How does a small helical protein hold on to a surface made largely of methionine, leucine and isoleucine, with charged and amide side chains scattered among them? Oily groups gain from being buried but offer little direction, while polar groups need partners to make up for the water they lose. That is the problem posed by two helical stretches of the nucleoid-associated protein Aocu_14510 from Acholeplasmataceae, whose sequence here may represent just one domain.

Target sequence: MNPAMINKIKKLQKQMEEAQEALQSREFIGKASGVEVIMQGTRQVIDVKINPELLDEVELLQDAVLLAVNDALHQIDKEQESTMGQFTGGMGGFGF

The starting design is an 85-residue minibinder: SNNSSSSANVLQLVFSVWIKMMRNFVRQLTNGDDDDEEAAILAEIEEIAGSLSPEDARIFYRLLAEFTGFIERLLRLVEAERRSQ

Here is the predicted structure of the unmutated complex.
């Protein structure tokens, strides 16, 4: 018997699992005005880097942190949407 | 007051469920029926939906329905291939 369609479906399953693992382990760097926030695709913050010149300017630092965090989250959201669109959505799904 | 940030997770939750649905589908195609795994997936869907805002739950169910339709199409293609052999 020739299970060609089943093999394509198994490949699709593996691609979905690999895409999730890649997204979850990938680092996203949000940046604003001398602040960098490093997140994994799970939205876990794993590092923060602050230009020391901001330490004397509390309101600027607060604004930069907010912007950097939201920048990282936005990148993750866009990557998640792009990834999901490859498998079922308007980007053609599973490779025909 | 923080409603706008609560929806950030829903796509990750959807994709996690899509993967489980796909895994179960492949298992059914290669190993036969397994009603216990289907029931476990349905229970998880209900648990996730119960933890979401009403708006996020609507998005969650809508995207799950889309993927269910995709799996049904895949099943029809497999059955058509088997019958044409």
């Amino acid at each position: 018997m020739n299970p060609a369609m089943i093999n394509k479906i198994k490949k699709l399953q593996k691609q979905m699992e690999e895409a999730q693992e890649a997204l979850q382990s990938r680092e996203f760097i949000g940046k604003a005005s001398g602040v960098e926030v490093i997140m994994q695709g799970t939205r876990q913050v794993i590092d923060v880097k602050i230009n020391p010149e901001l330490l004397d300017e509390v309101e600027l630092l607060q604004d930069a942190v907010l912007l950097a965090v939201n920048d990282a989250l936005h990148q993750i959201d866009k990557e998640q949407e792009s990834t999901m669109g490859q498998f079922t959505g308007g980007m053609g799904g599973f490779g025909f | 007051s923080n409603n706008s940030s609560s929806s950030a997770n829903v796509l990750q939750l959807v994709f996690s469920v899509w993967i489980k649905m796909m895994r179960n589908f492949v298992r059914q195609l290669t190993n036969g029926d397994d009603d216990d795994e289907e029931a476990a997936i349905l229970a998880e869907i209900e648990e996730i939906a119960g933890s979401l805002s009403p708006e996020d739950a609507r998005i969650f169910y809508r995207l799950l329905a889309e993927f269910t339709g995709f799996i049904e199409r895949l099943l029809r293609l497999v059955e058509a291939e088997r019958r044409s052999q």

Every structure and binding outcome described here comes from computation, and none from experiment. The binder meets the target with its helices 1 and 3, and each mutant is built on, and compared with, the best design so far.

F15A cuts back a helix 1 phenylalanine that lies against target M16, Q20, T83, M84 and F87. Predicted affinity is much lower. The alanine only grazes target Q20 and Q80, probably because a methyl group cannot span both target helices as the ring does.

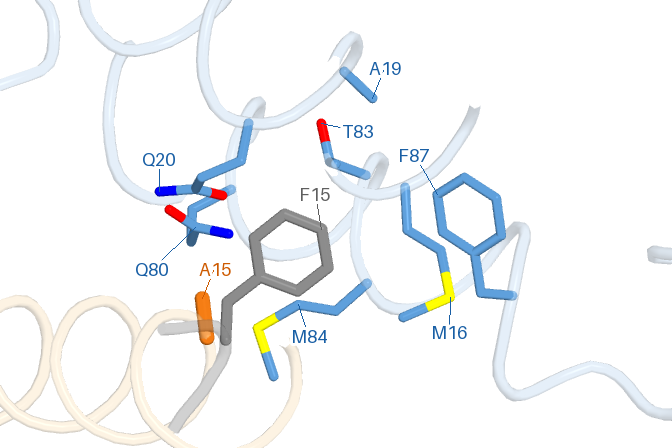
F15A near target M16, Q20, M84 and F87, with the old side chain in gray, the new one in orange and target residues in blue. Dashes in these pictures mark polar contacts in a single prediction; only those that persist from model to model count as bonds in the text.

L74W enlarges a helix 3 leucine that touches target I9. The mutant has far lower predicted affinity, and its placement on the target is uncertain. With no reliable contacts to read, one can only infer that the indole is too bulky for this spot.

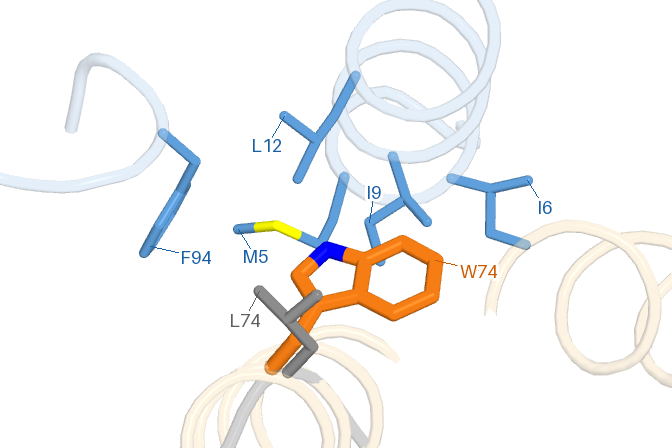
L74W laid onto the earlier design's pose, near target M5, I6, I9 and L12.

F25Y adds a hydroxyl to a helix 1 ring that also rests on target I9. Predicted affinity drops steeply, and no trustworthy complex emerges. A polar group may be costly in these oily surroundings, though there is no dependable structure to confirm it.

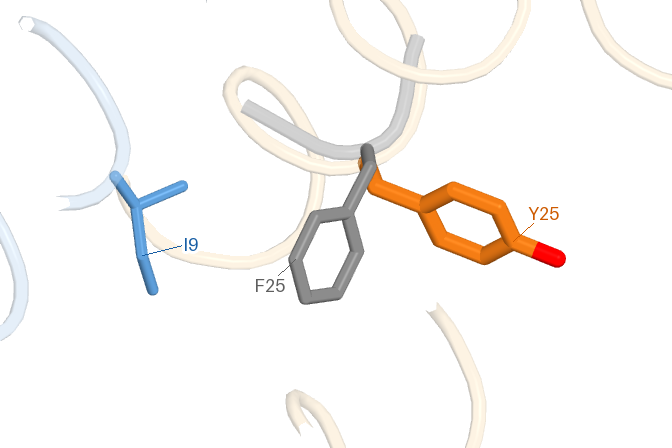
F25Y beside target I9.

N2L replaces an asparagine in the binder's N-terminal loop that has no lasting contact with the target. Predicted affinity is higher, and N2L is carried forward. The leucine has no regular partner either. Elsewhere, binder Q12 now leans on target R43 and binder W18 reaches target F94, while binder L11 leaves target E81. Any benefit seems indirect, and these contacts do not establish its cause.

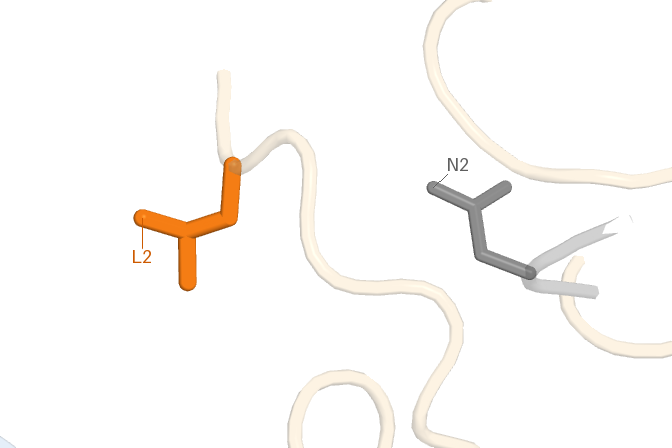
N2L, with the old binder laid onto the new pose and no target residue near enough to draw.

On the N2L design, I19L swaps isomers at a helix 1 position touching target M16, E17 and Q20. The result is lower predicted affinity. Leucine keeps the same neighbors, but binder A8 loses target D77 and binder W18 loses target F94. Moving the branch one carbon outward may subtly change how the helix sits.

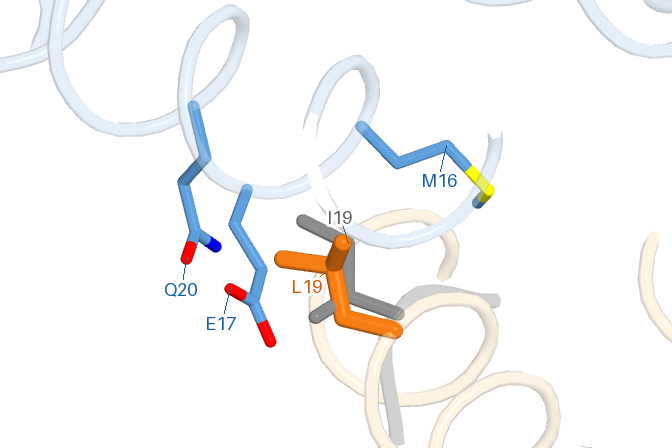
I19L with target M16, E17 and Q20.

F70Q puts an amide in place of a helix 3 ring that contacts target L12 and T88. Predicted affinity is about the same. The glutamine gives up L12, but hydrogen-bonds to the backbone of target T88 and touches T88 and M91. The new interactions plausibly offset the lost ring. A tie does not displace the best design so far, so F70 stays.

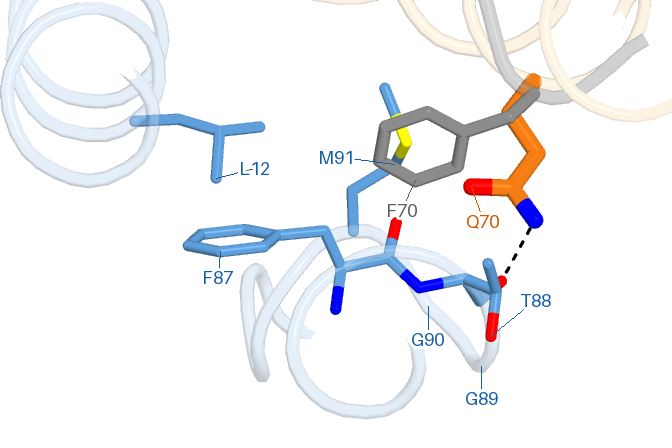
F70Q among target L12, F87, T88 and M91.

N9F installs a ring on helix 1 where asparagine only brushes target R43. Predicted affinity falls sharply, and the binder cannot be placed with confidence. A large hydrophobic group may be ill suited to this polar edge, but the slight original contact explains little.

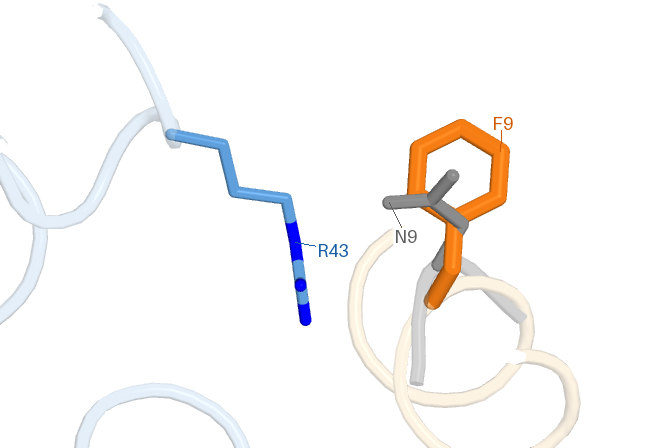
N9F next to target R43.

V78I adds one carbon to a helix 3 valine that sits against target M5. For this mutant, predicted affinity is lower. The isoleucine touches target I9 instead, while binder L74 loses I9 and binder F67 loses target T88. The extra bulk appears to rearrange the existing fit rather than add to it.

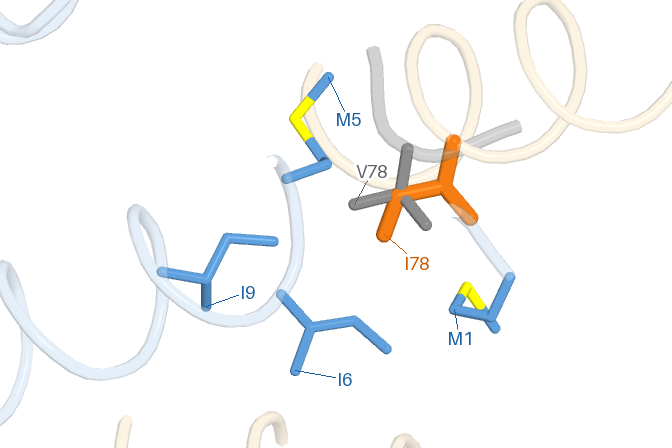
V78I near target M5, I6 and I9.

I19V shortens the binder isoleucine that meets target M16, E17 and Q20. Predicted affinity hardly moves, and I19 is kept. Valine retains M16 and Q20 but not E17, so that contact looks dispensable. Valine and isoleucine both branch at the beta carbon and leucine does not, suggesting that shape matters more here than reach.

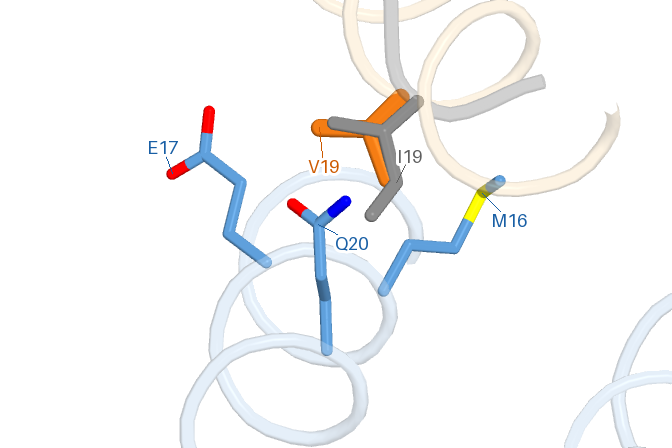
I19V with target M16, E17 and Q20.

L63I alters a helix 3 leucine that touches F94 and F96 in the target's C-terminal tail. Predicted affinity comes out lower. The isoleucine leaves both rings and just skims target M84, and binder F67 loses target T88. Beta branching may sit poorly at this point in the helix and disturb F67, one turn away.

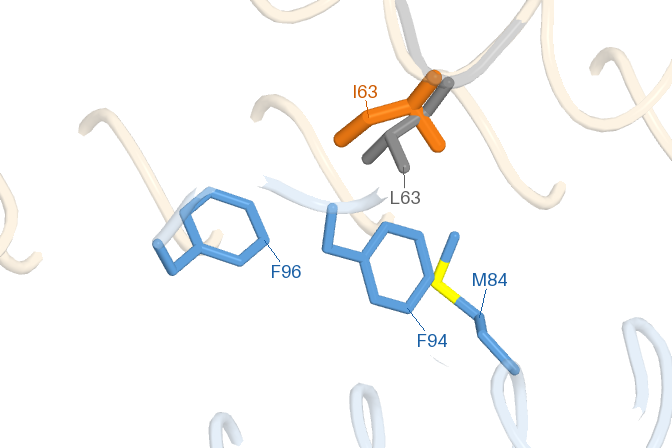
L63I with target M84, F94 and F96.

L29M gives a longer, unbranched side chain to a helix 1 position in contact with target I9. The predicted affinity is much lower. The binder shifts, leaving the methionine only a faint contact with target M1. Binder L74 loses I9 too, and binder A8 and Q12 lose target D77 and Q80. Leucine's compact shape probably helps seat the whole helix.

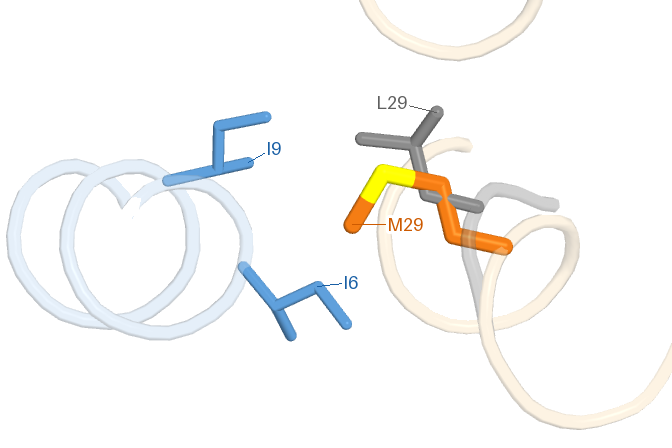
L29M near target I6 and I9.

F15Y adds a hydroxyl to the binder ring lying among target M16, Q20, Q80, T83, M84 and F87. Predicted affinity is essentially unchanged, so F15 remains. Tyrosine preserves all these contacts and adds a hydrogen bond to the backbone of target M16. That bond may merely repay the cost of taking the hydroxyl out of water.

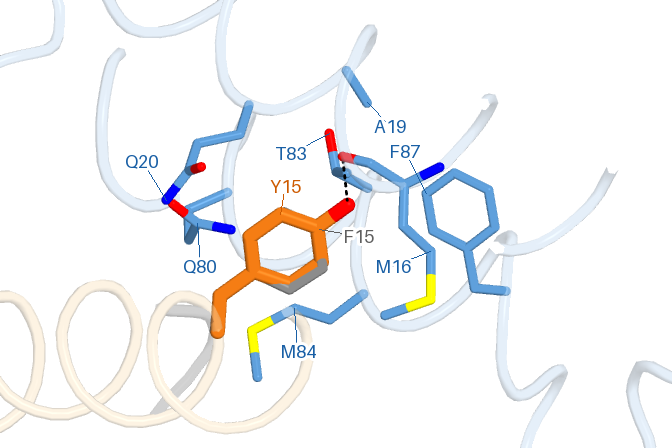
F15Y among target M16, Q20, Q80, T83, M84 and F87.

F15L replaces the same ring, with the same neighbors, by an aliphatic group. Here predicted affinity is far lower. The binder moves, leucine finds no consistent partner, and binder A8 and Q12 lose contacts with target D77, R43 and Q80. Taken with alanine and tyrosine, this suggests that the position needs the breadth of an aromatic ring, and that oiliness alone is not enough.

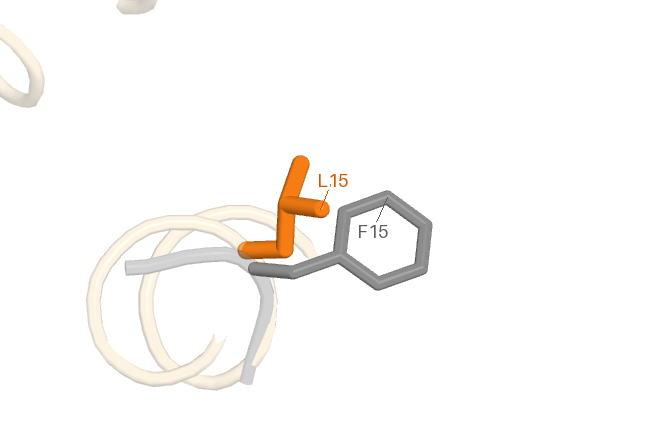
F15L, with the old binder laid onto the new pose and no target residue within drawing range.

F25R brings a positive charge to the binder position whose ring touches target I9. Predicted affinity is lower. The arginine makes no persistent contact, and binder F67 loses target T88. Both substitutions at this position add polarity and both lose ground, which fits a preference for a nonpolar ring, although the contacts do not explain why tyrosine fares worse.

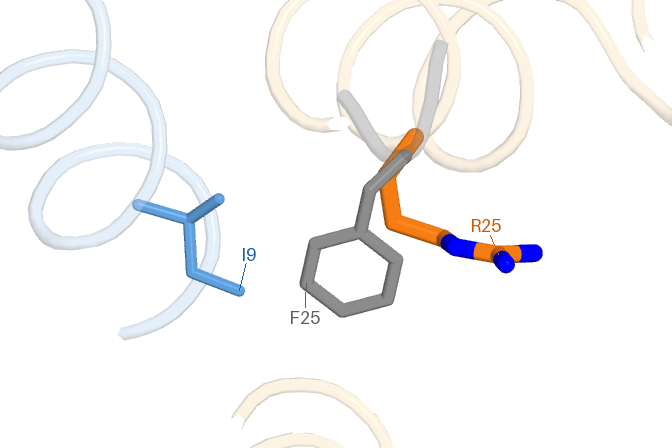
F25R beside target I9.

L63R introduces a charge where the binder's leucine meets target F94 and F96. The mutant's predicted affinity is higher, and L63R joins N2L in the best design so far. Arginine makes only glancing contact with target M84, and binder W18 loses target F94. Isoleucine also gave up the tail's rings, so their loss cannot account for the opposite outcomes. Arginine is comfortable in helices and in water, and it leaves binder F67 on target T88, which may be the difference, though no new contact explains the gain.

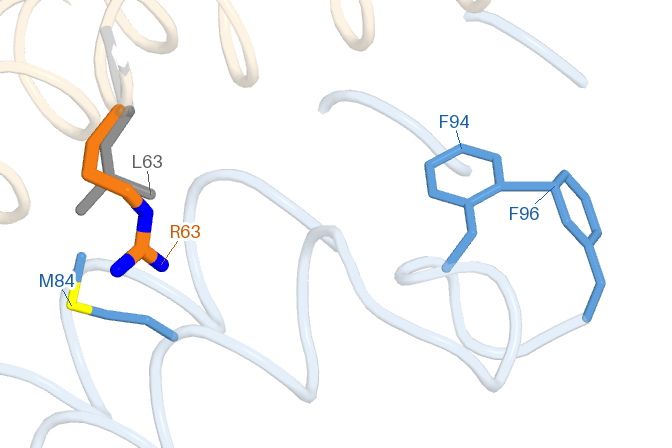
L63R with target M84, F94 and F96.

On the N2L/L63R design, A8M lengthens a helix 1 alanine that touches target D77 and hydrogen-bonds through its backbone to target R43. No real change in predicted affinity follows, and A8 stays. Methionine keeps the D77 contact but loses the hydrogen bond. There seems to be room here, but little reward for an oily chain among charged neighbors.

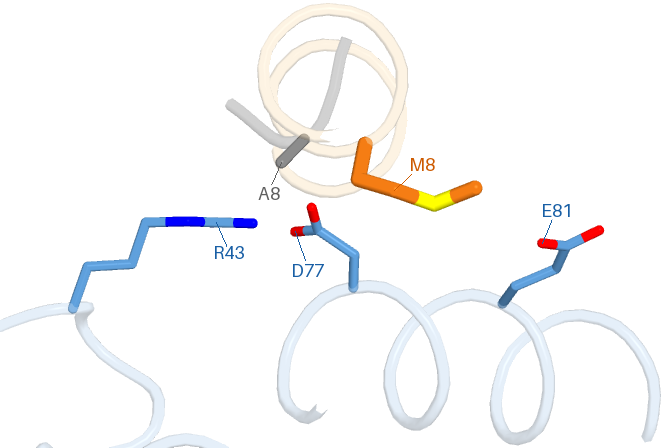
A8M near target R43, D77 and E81.

N9S shrinks the binder asparagine at the fringe of target R43. Predicted affinity holds level, and N9 is retained. Serine makes similarly slight contact. Set beside phenylalanine, it suggests that a small polar residue suits this position without contributing much directly.

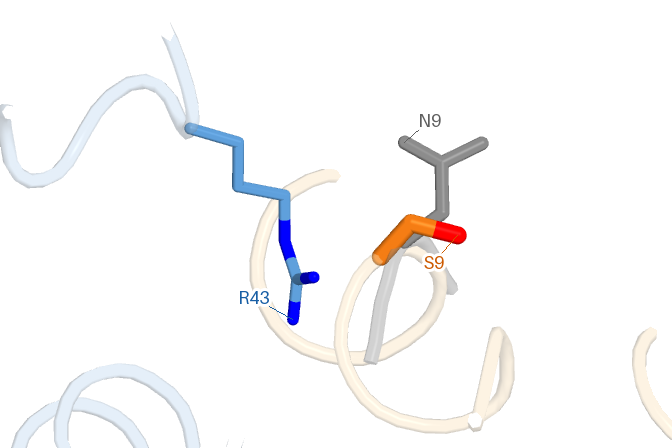
N9S next to target R43.

W18F reduces a helix 1 indole that contacts target M16, M84 and T88. Much lower predicted affinity results. Phenylalanine reaches only M16, and binder V14, M22 and F67 lose target M84, I9 and M16 respectively. A few contacts form elsewhere, including binder F67 with target M84, but evidently do not compensate. The larger ring probably both bridges the target's helices and supports the packing around it.

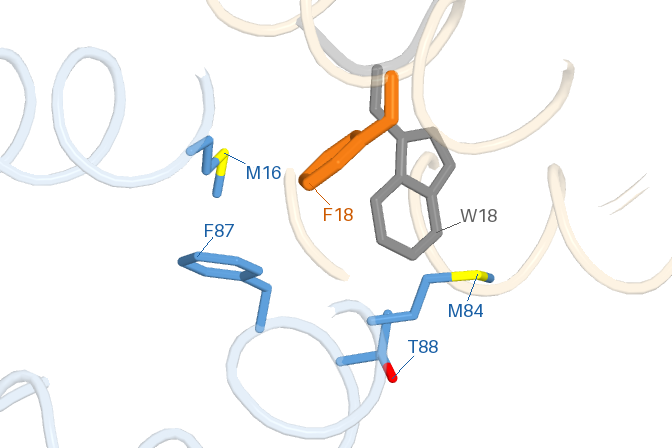
W18F among target M16, M84, F87 and T88.

The best design overall is N2L/L63R, with higher predicted affinity than the start and a confidently modelled interface: SLNSSSSANVLQLVFSVWIKMMRNFVRQLTNGDDDDEEAAILAEIEEIAGSLSPEDARIFYRRLAEFTGFIERLLRLVEAERRSQ

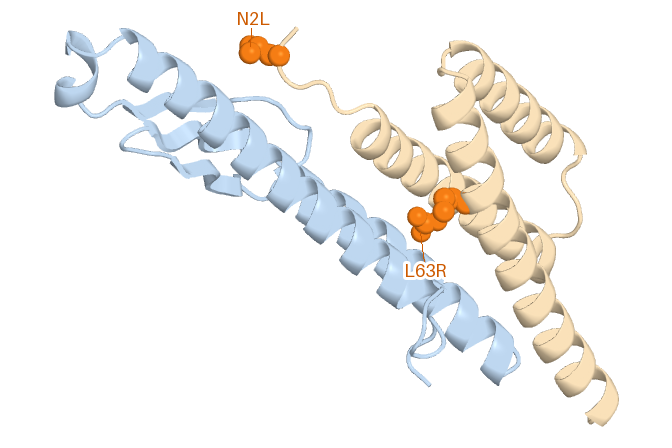
The final complex, with the target in pale blue, the binder in pale orange and the side chains that differ from the start as orange spheres.

For this target, the predictions favor a hydrophobic face of closely matched shape. Binder position 15 needs an aromatic ring, phenylalanine or tyrosine, and position 18 does best with tryptophan, both spanning target M16 and M84. Around target I9 and M5, the favored binder residues are F25, L29, L74 and V78, and position 19 prefers isoleucine or valine. Binder M22, V26 and F67 extend this face, while Q12 and E81 supply hydrogen bonds at its ends, though none of these was mutated.

The margins allow more freedom. Binder position 8 accepts alanine or methionine, position 9 a small polar residue, and position 70 a ring or a hydrogen-bonding glutamine. Leucine at 2 and arginine at 63 are favored despite little or no direct contact, for reasons that remain uncertain. The predictions argue against shrinking the rings at 15 and 18, adding polarity at 25, adding bulk at 9, 74 or 78, and assuming that similar hydrophobic residues are interchangeable at 19, 29 or 63.